Q: How can a small helical binder cover a site where aromatic and aliphatic side chains lie among charged ones? Burying the former sheds water, but burying a charge without a partner is costly. The target is a DNA-binding transcriptional regulator of the MarR family.

Target sequence: MVTNIYRIAQGLRNKMEREVLADYGLSWTAFSLLYDLLVWNSLETKQLAKSSGVTKATVSNITNTLERKQLCYRSIDKKDKRKTFVTITEKGSQVMRELYPVFHQGEVELASSLTKEEQTRMAGLLRRVIRHSKL

Starting 74-residue minibinder: HLTPLQEMLKRFKEVRDRVERESGHLSAERRDVIRTLILLMAFDAYELIEFGDFKGAEETLELTEDIVSKLLNS

A: It has to match both shape and charge. Each mutant is compared with the parent sequence, meaning the best design so far. All structures and outcomes here are computed predictions, not measurements, and real binding may differ.

Q: How does Q6E+R30E bind compared with the starting sequence?

A: It is predicted to bind far more weakly. In the parent, binder Gln6 rests on target Val39 and Trp40, and binder Arg30 on target Tyr6. The mutant has no reliable placement, and either new carboxylate could be responsible.

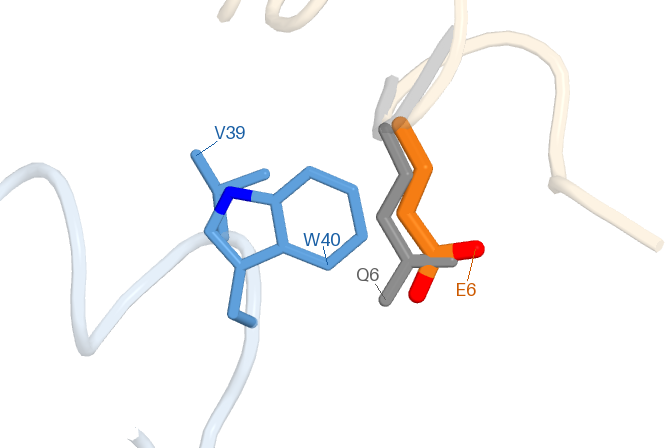
Q6E laid onto the parent's pose near target Val39 and Trp40, with the old side chain gray, the new one orange and target residues blue. Dashes in these pictures mark polar contacts in a single prediction; some don't hold up in repeat predictions, and the text doesn't count them.

Q: Is Q6E alone worse at binding?

A: Yes, far worse in the prediction, with no dependable pose. Glutamate is nearly glutamine's shape, so the likely trouble is negative charge against the target's nonpolar Val39 and Trp40.

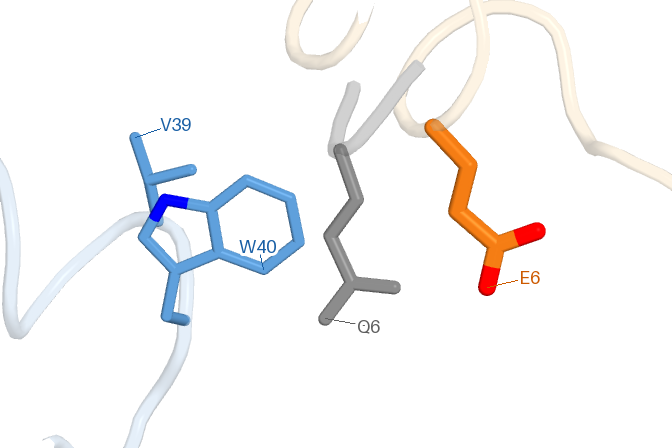
Q6E beside target Val39 and Trp40.

Q: Does L9Q compromise binding?

A: Yes, it is expected to do so severely. Leu9, in the binder's first helix, lies against target Tyr35 and Val39. The mutant cannot be placed confidently, perhaps because this parent depends on that hydrophobic contact.

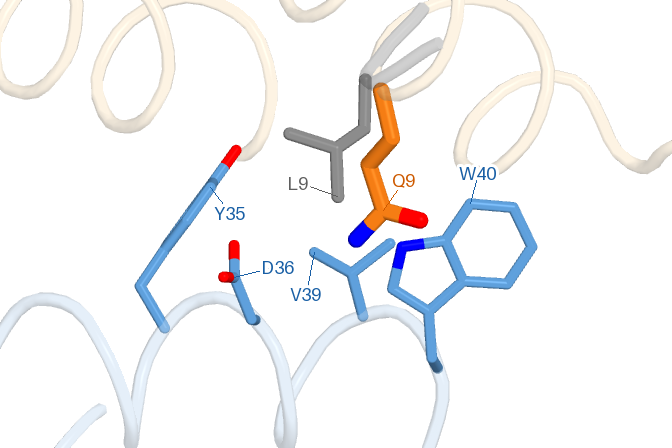
L9Q laid onto the parent's pose near target Tyr35, Val39 and Trp40.

Q: My colleague thinks L5V+R30Y+S74I binds more poorly. Is that true?

A: Yes, the predicted loss is large. Binder Leu5 only grazes target Val39, while binder Arg30 and Ser74 meet target Tyr6 and Val2, respectively. No trustworthy complex emerges to show which change hurts.

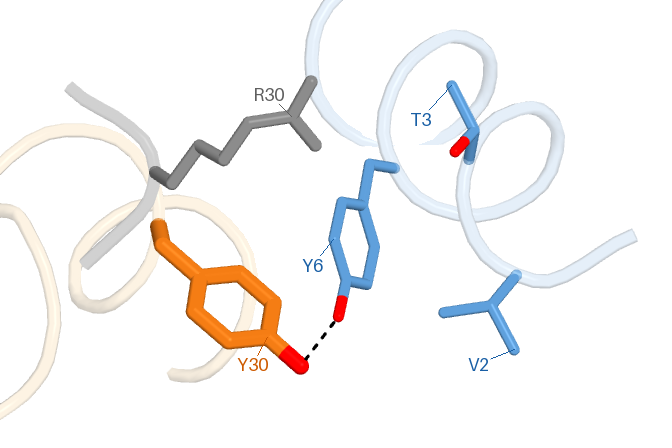
R30Y near target Val2, Thr3 and Tyr6.

Q: How does R16K+E65K compare with the parent sequence?

A: It is predicted to bind about equally, so the parent stays. Binder Lys16 keeps arginine's hydrogen bond to the backbone of target Ser51, as suits another long, positive donor. Binder position 65 has no steady contact either way.

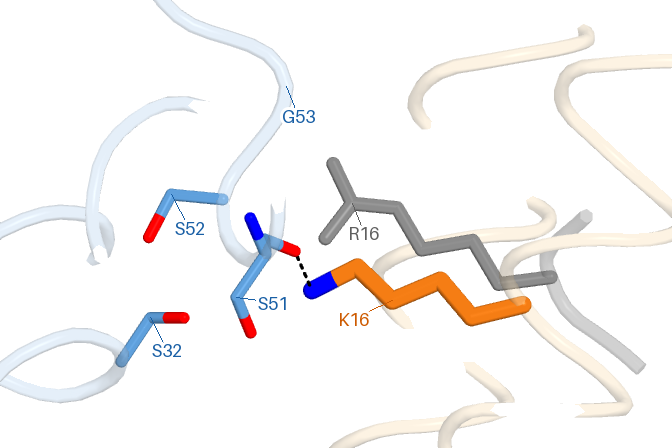
R16K near target Ser32, Ser51, Ser52 and Gly53.

Q: Is Q6L+F51E a worse binder?

A: Yes, it is computed to be much worse, and its placement is uncertain. Leucine removes the binder's amide beside target Val39 and Trp40. Binder Phe51 has no steady contact in this parent, but its replacement could still contribute.

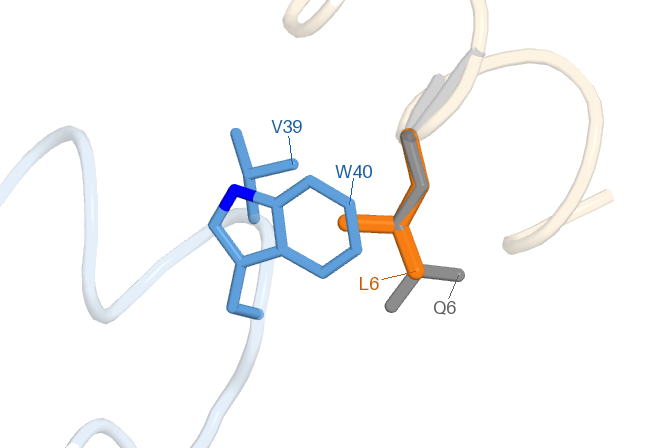
Q6L laid onto the parent's pose near target Val39 and Trp40.

Q: Does R16Y+R30I compromise binding?

A: Yes, heavily, according to the model. The replaced arginines bond to the backbone of target Ser51 and lean on target Tyr6, respectively. Neither new side chain has contacts that can be trusted.

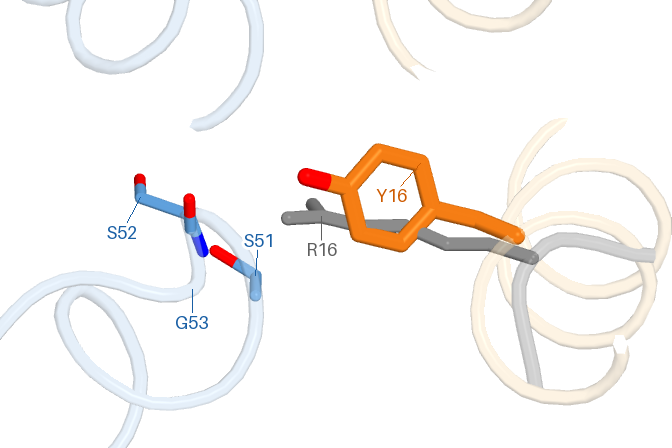
R16Y from the double mutant, laid onto the parent's pose near target Ser51, Ser52 and Gly53.

Q: Is my colleague right that R16Y alone binds more poorly?

A: Yes, predicted binding falls sharply, leaving no convincing pose. Since lysine is tolerated, the backbone of target Ser51 probably favors a flexible, positive donor over a rigid ring.

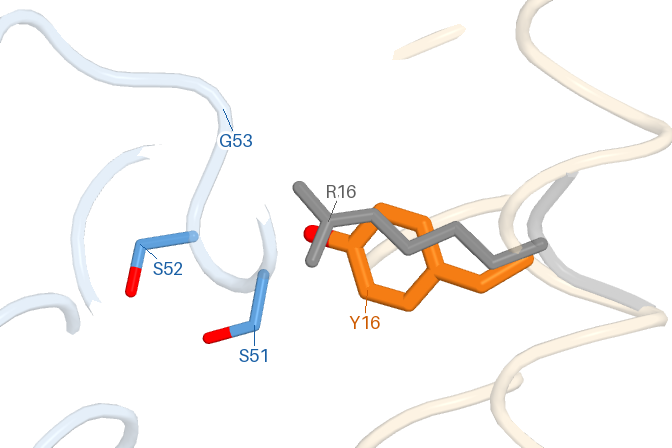
R16Y laid onto the parent's pose near target Ser51, Ser52 and Gly53.

Q: How does R30Q bind relative to the parent sequence?

A: About the same in the prediction, and it is not kept. Binder Gln30 still lies against target Tyr6, suggesting that this contact needs no positive charge.

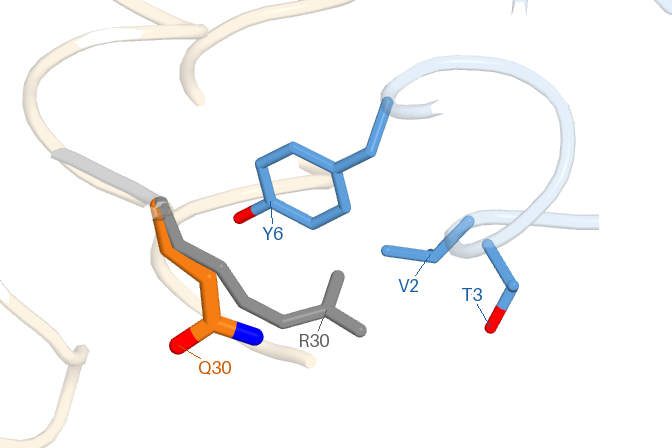
R30Q near target Val2, Thr3 and Tyr6.

Q: Is L9Q+V33S+D44K worse at binding?

A: No, it is predicted to be far better, and it becomes the parent sequence. Asp44, in the binder's second helix, sits near the like charge of target Glu107, whereas Lys44 forms a salt bridge with it and touches target Phe103. Binder Ser33 keeps valine's contact with target Tyr6 and hydrogen-bonds to target Gln10. Binder Gln9 retains leucine's contacts and adds a hydrogen bond to target Tyr35.

The pose shifts, bringing binder Leu40 and Phe43 onto target Met16, while binder Thr36 loses its hydrogen bond to target Arg13. Turning repulsion into attraction is a plausible cause, but no mutant isolates it. L9Q alone is harmful in the model, so its effect is either outweighed here or depends on its companions.

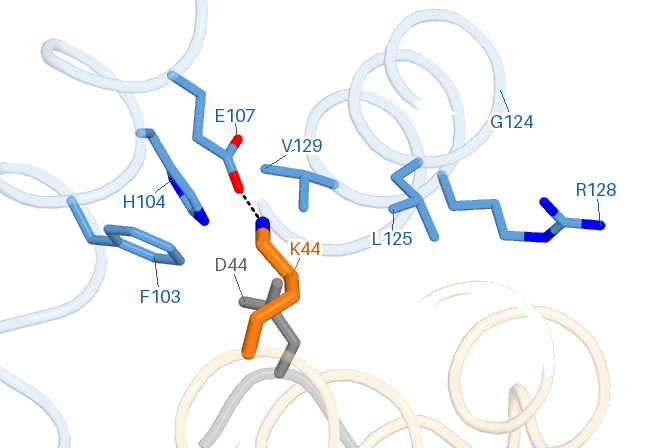
D44K with nearby target residues including Phe103 and Glu107.

Q: Does F51D compromise binding relative to this new parent?

A: Yes, modelled binding is weaker. Binder Phe51 now touches target His132, and aspartate loses that contact. The contacts with target Met16 also disappear, so the cost may extend beyond the missing ring.

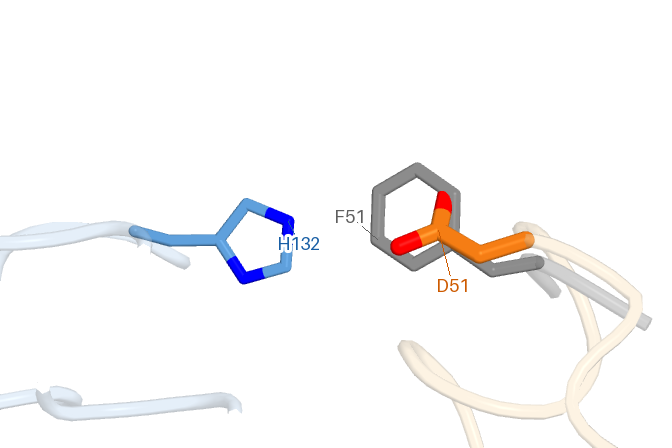
F51D beside target His132.

Q: My colleague expects E50W+G56Q+E59W to bind more poorly. Does it?

A: Yes, far more poorly by prediction, with no settled placement. Binder Glu50 pairs with target Arg97 and hydrogen-bonds to target Tyr100, while binder Glu59 pairs with target Arg128. Binder Gly56 just brushes target Leu125 and Arg128. Lost salt bridges or added bulk could explain it.

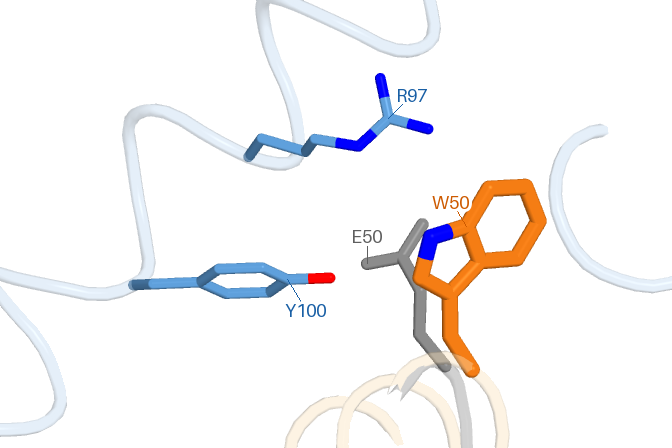
E50W laid onto the parent's pose near target Arg97 and Tyr100.

Q: How does E59V+I67M compare?

A: It is expected to bind much more weakly, and its pose is unresolved. Valine cannot keep the salt bridge to target Arg128, and methionine replaces a branched side chain nestled against target Ile5 and Leu114. Either change in the third helix may matter.

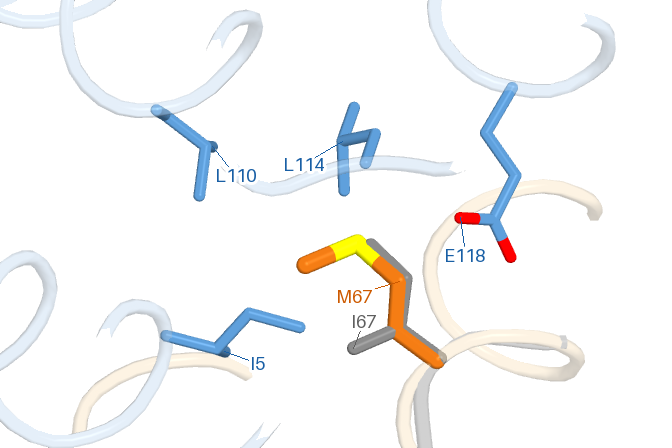
I67M laid onto the parent's pose near target Ile5, Leu110, Leu114 and Glu118.

Q: Is Q9I+S33N worse than the parent sequence?

A: Yes, far worse in the model, which finds no reliable arrangement. Isoleucine cannot make binder Gln9's hydrogen bond to target Tyr35, and asparagine may fit less well than serine beside target Tyr6 and Gln10. The two effects cannot be separated.

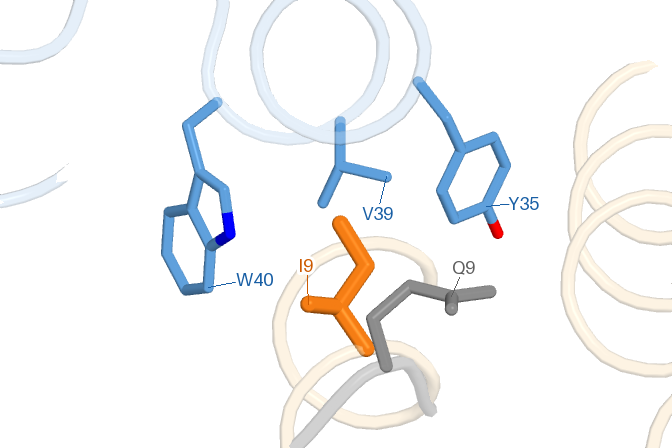
Q9I laid onto the parent's pose near target Tyr35, Val39 and Trp40.

Q: Does E47F+K70L compromise binding?

A: No, it is a predicted improvement, and both changes carry forward. Binder Glu47 touches target Tyr100 and Val129 and hydrogen-bonds to target His104. In a shifted pose, Phe47 settles among target Leu38, Met96, Arg97 and Tyr100. Binder Leu70 trades lysine's salt bridge with target Glu118 for contact with target Ile130. Together, the added nonpolar packing seems to outweigh the lost polar bonds.

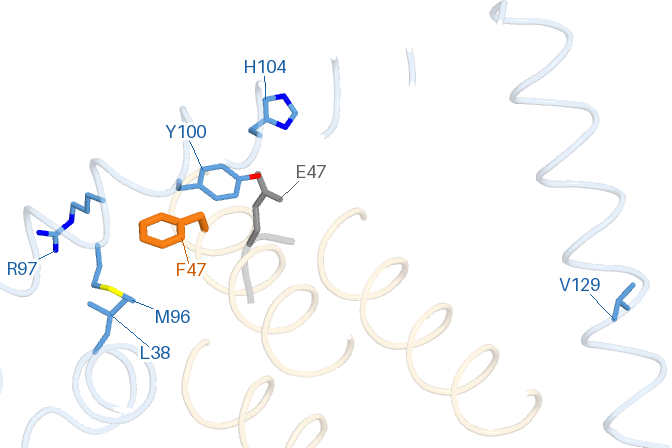
E47F with target residues including Leu38, Met96, Arg97 and Tyr100.

Q: Does K44N+Y46W+L71S bind more poorly, as my colleague suspects?

A: Yes, computed binding is weaker. Binder Asn44 hydrogen-bonds to target Tyr100 and Glu107 but gives up the salt bridge. Binder Trp46 keeps target Tyr35 and Leu38 while exchanging Val39 for Arg97. Binder Ser71 hydrogen-bonds to target Tyr6 but loses leucine's contact with target Ile5. The new hydrogen bonds apparently do not repay these losses.

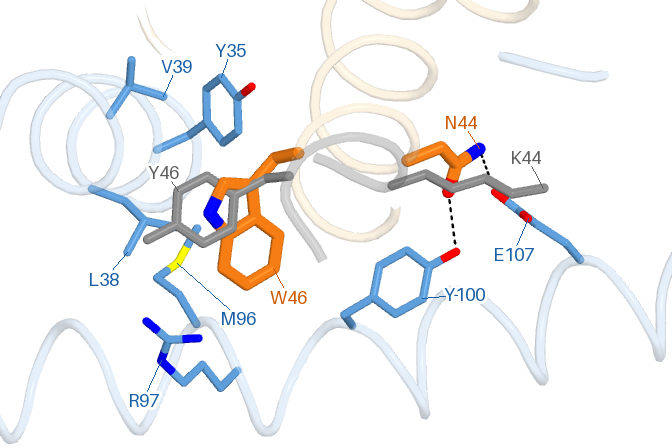
Y46W and K44N with target residues including Tyr35, Leu38, Arg97, Tyr100 and Glu107.

Q: How does K13N bind compared with the parent sequence?

A: It is predicted to bind more tightly, and it is kept. Binder Lys13 has no steady contact, and Asn13 only skims target Trp40, which explains little. The benefit may be indirect, since binder Gln6 gains contact with target Val39, and binder Gln9 with target Trp40.

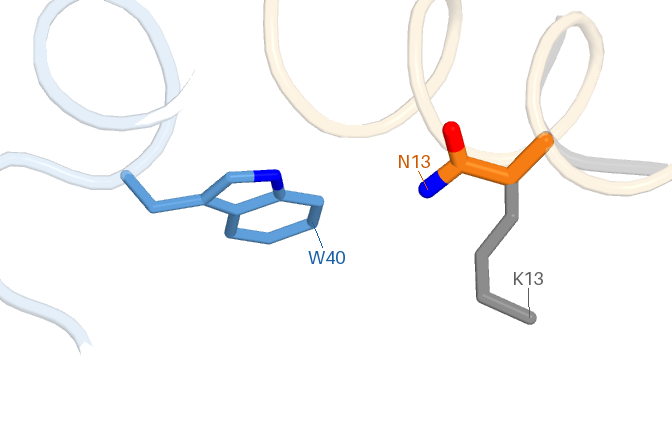
K13N beside target Trp40.

Q: Which design is best overall?

A: The one carrying L9Q+K13N+V33S+D44K+E47F+K70L. It is predicted to bind far better than the start, with a confidently modelled interface.

Its sequence: HLTPLQEMQKRFNEVRDRVERESGHLSAERRDSIRTLILLMAFKAYFLIEFGDFKGAEETLELTEDIVSLLLNS

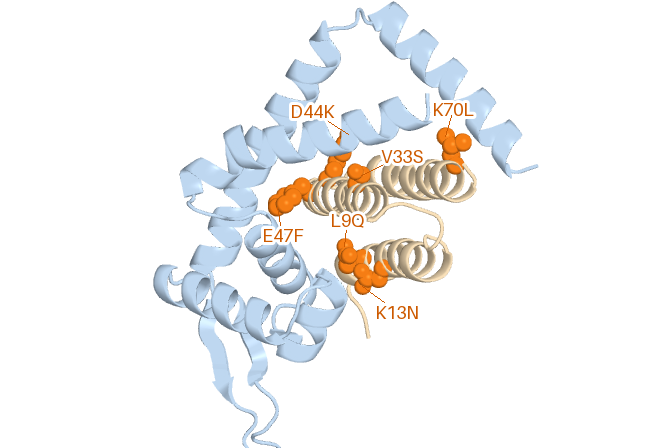
The final complex, with the target pale blue, the binder pale orange and side chains that differ from the start as orange spheres.

Q: What does this target want from a binder?

A: The predictions favor a hydrophobic face on the second helix, where binder Leu39, Leu40, Phe43, Tyr46 and Phe47 cover a surface built around target Trp28, Phe31, Tyr35, Tyr100 and Phe103. Complementary charges flank it: binder Lys44 with target Glu107, and binder Asp32 with target Arg13.

Elsewhere on the binder, they favor neutral amides at 6, 9 and 13, serine at 33, arginine or lysine at 16, and leucines at 70 and 71, though several of these are supported only in combination. They disfavor glutamate at 6, tyrosine at 16, aspartate at 51, and Gln9 introduced alone. An acid facing target Glu107 is probably also best avoided.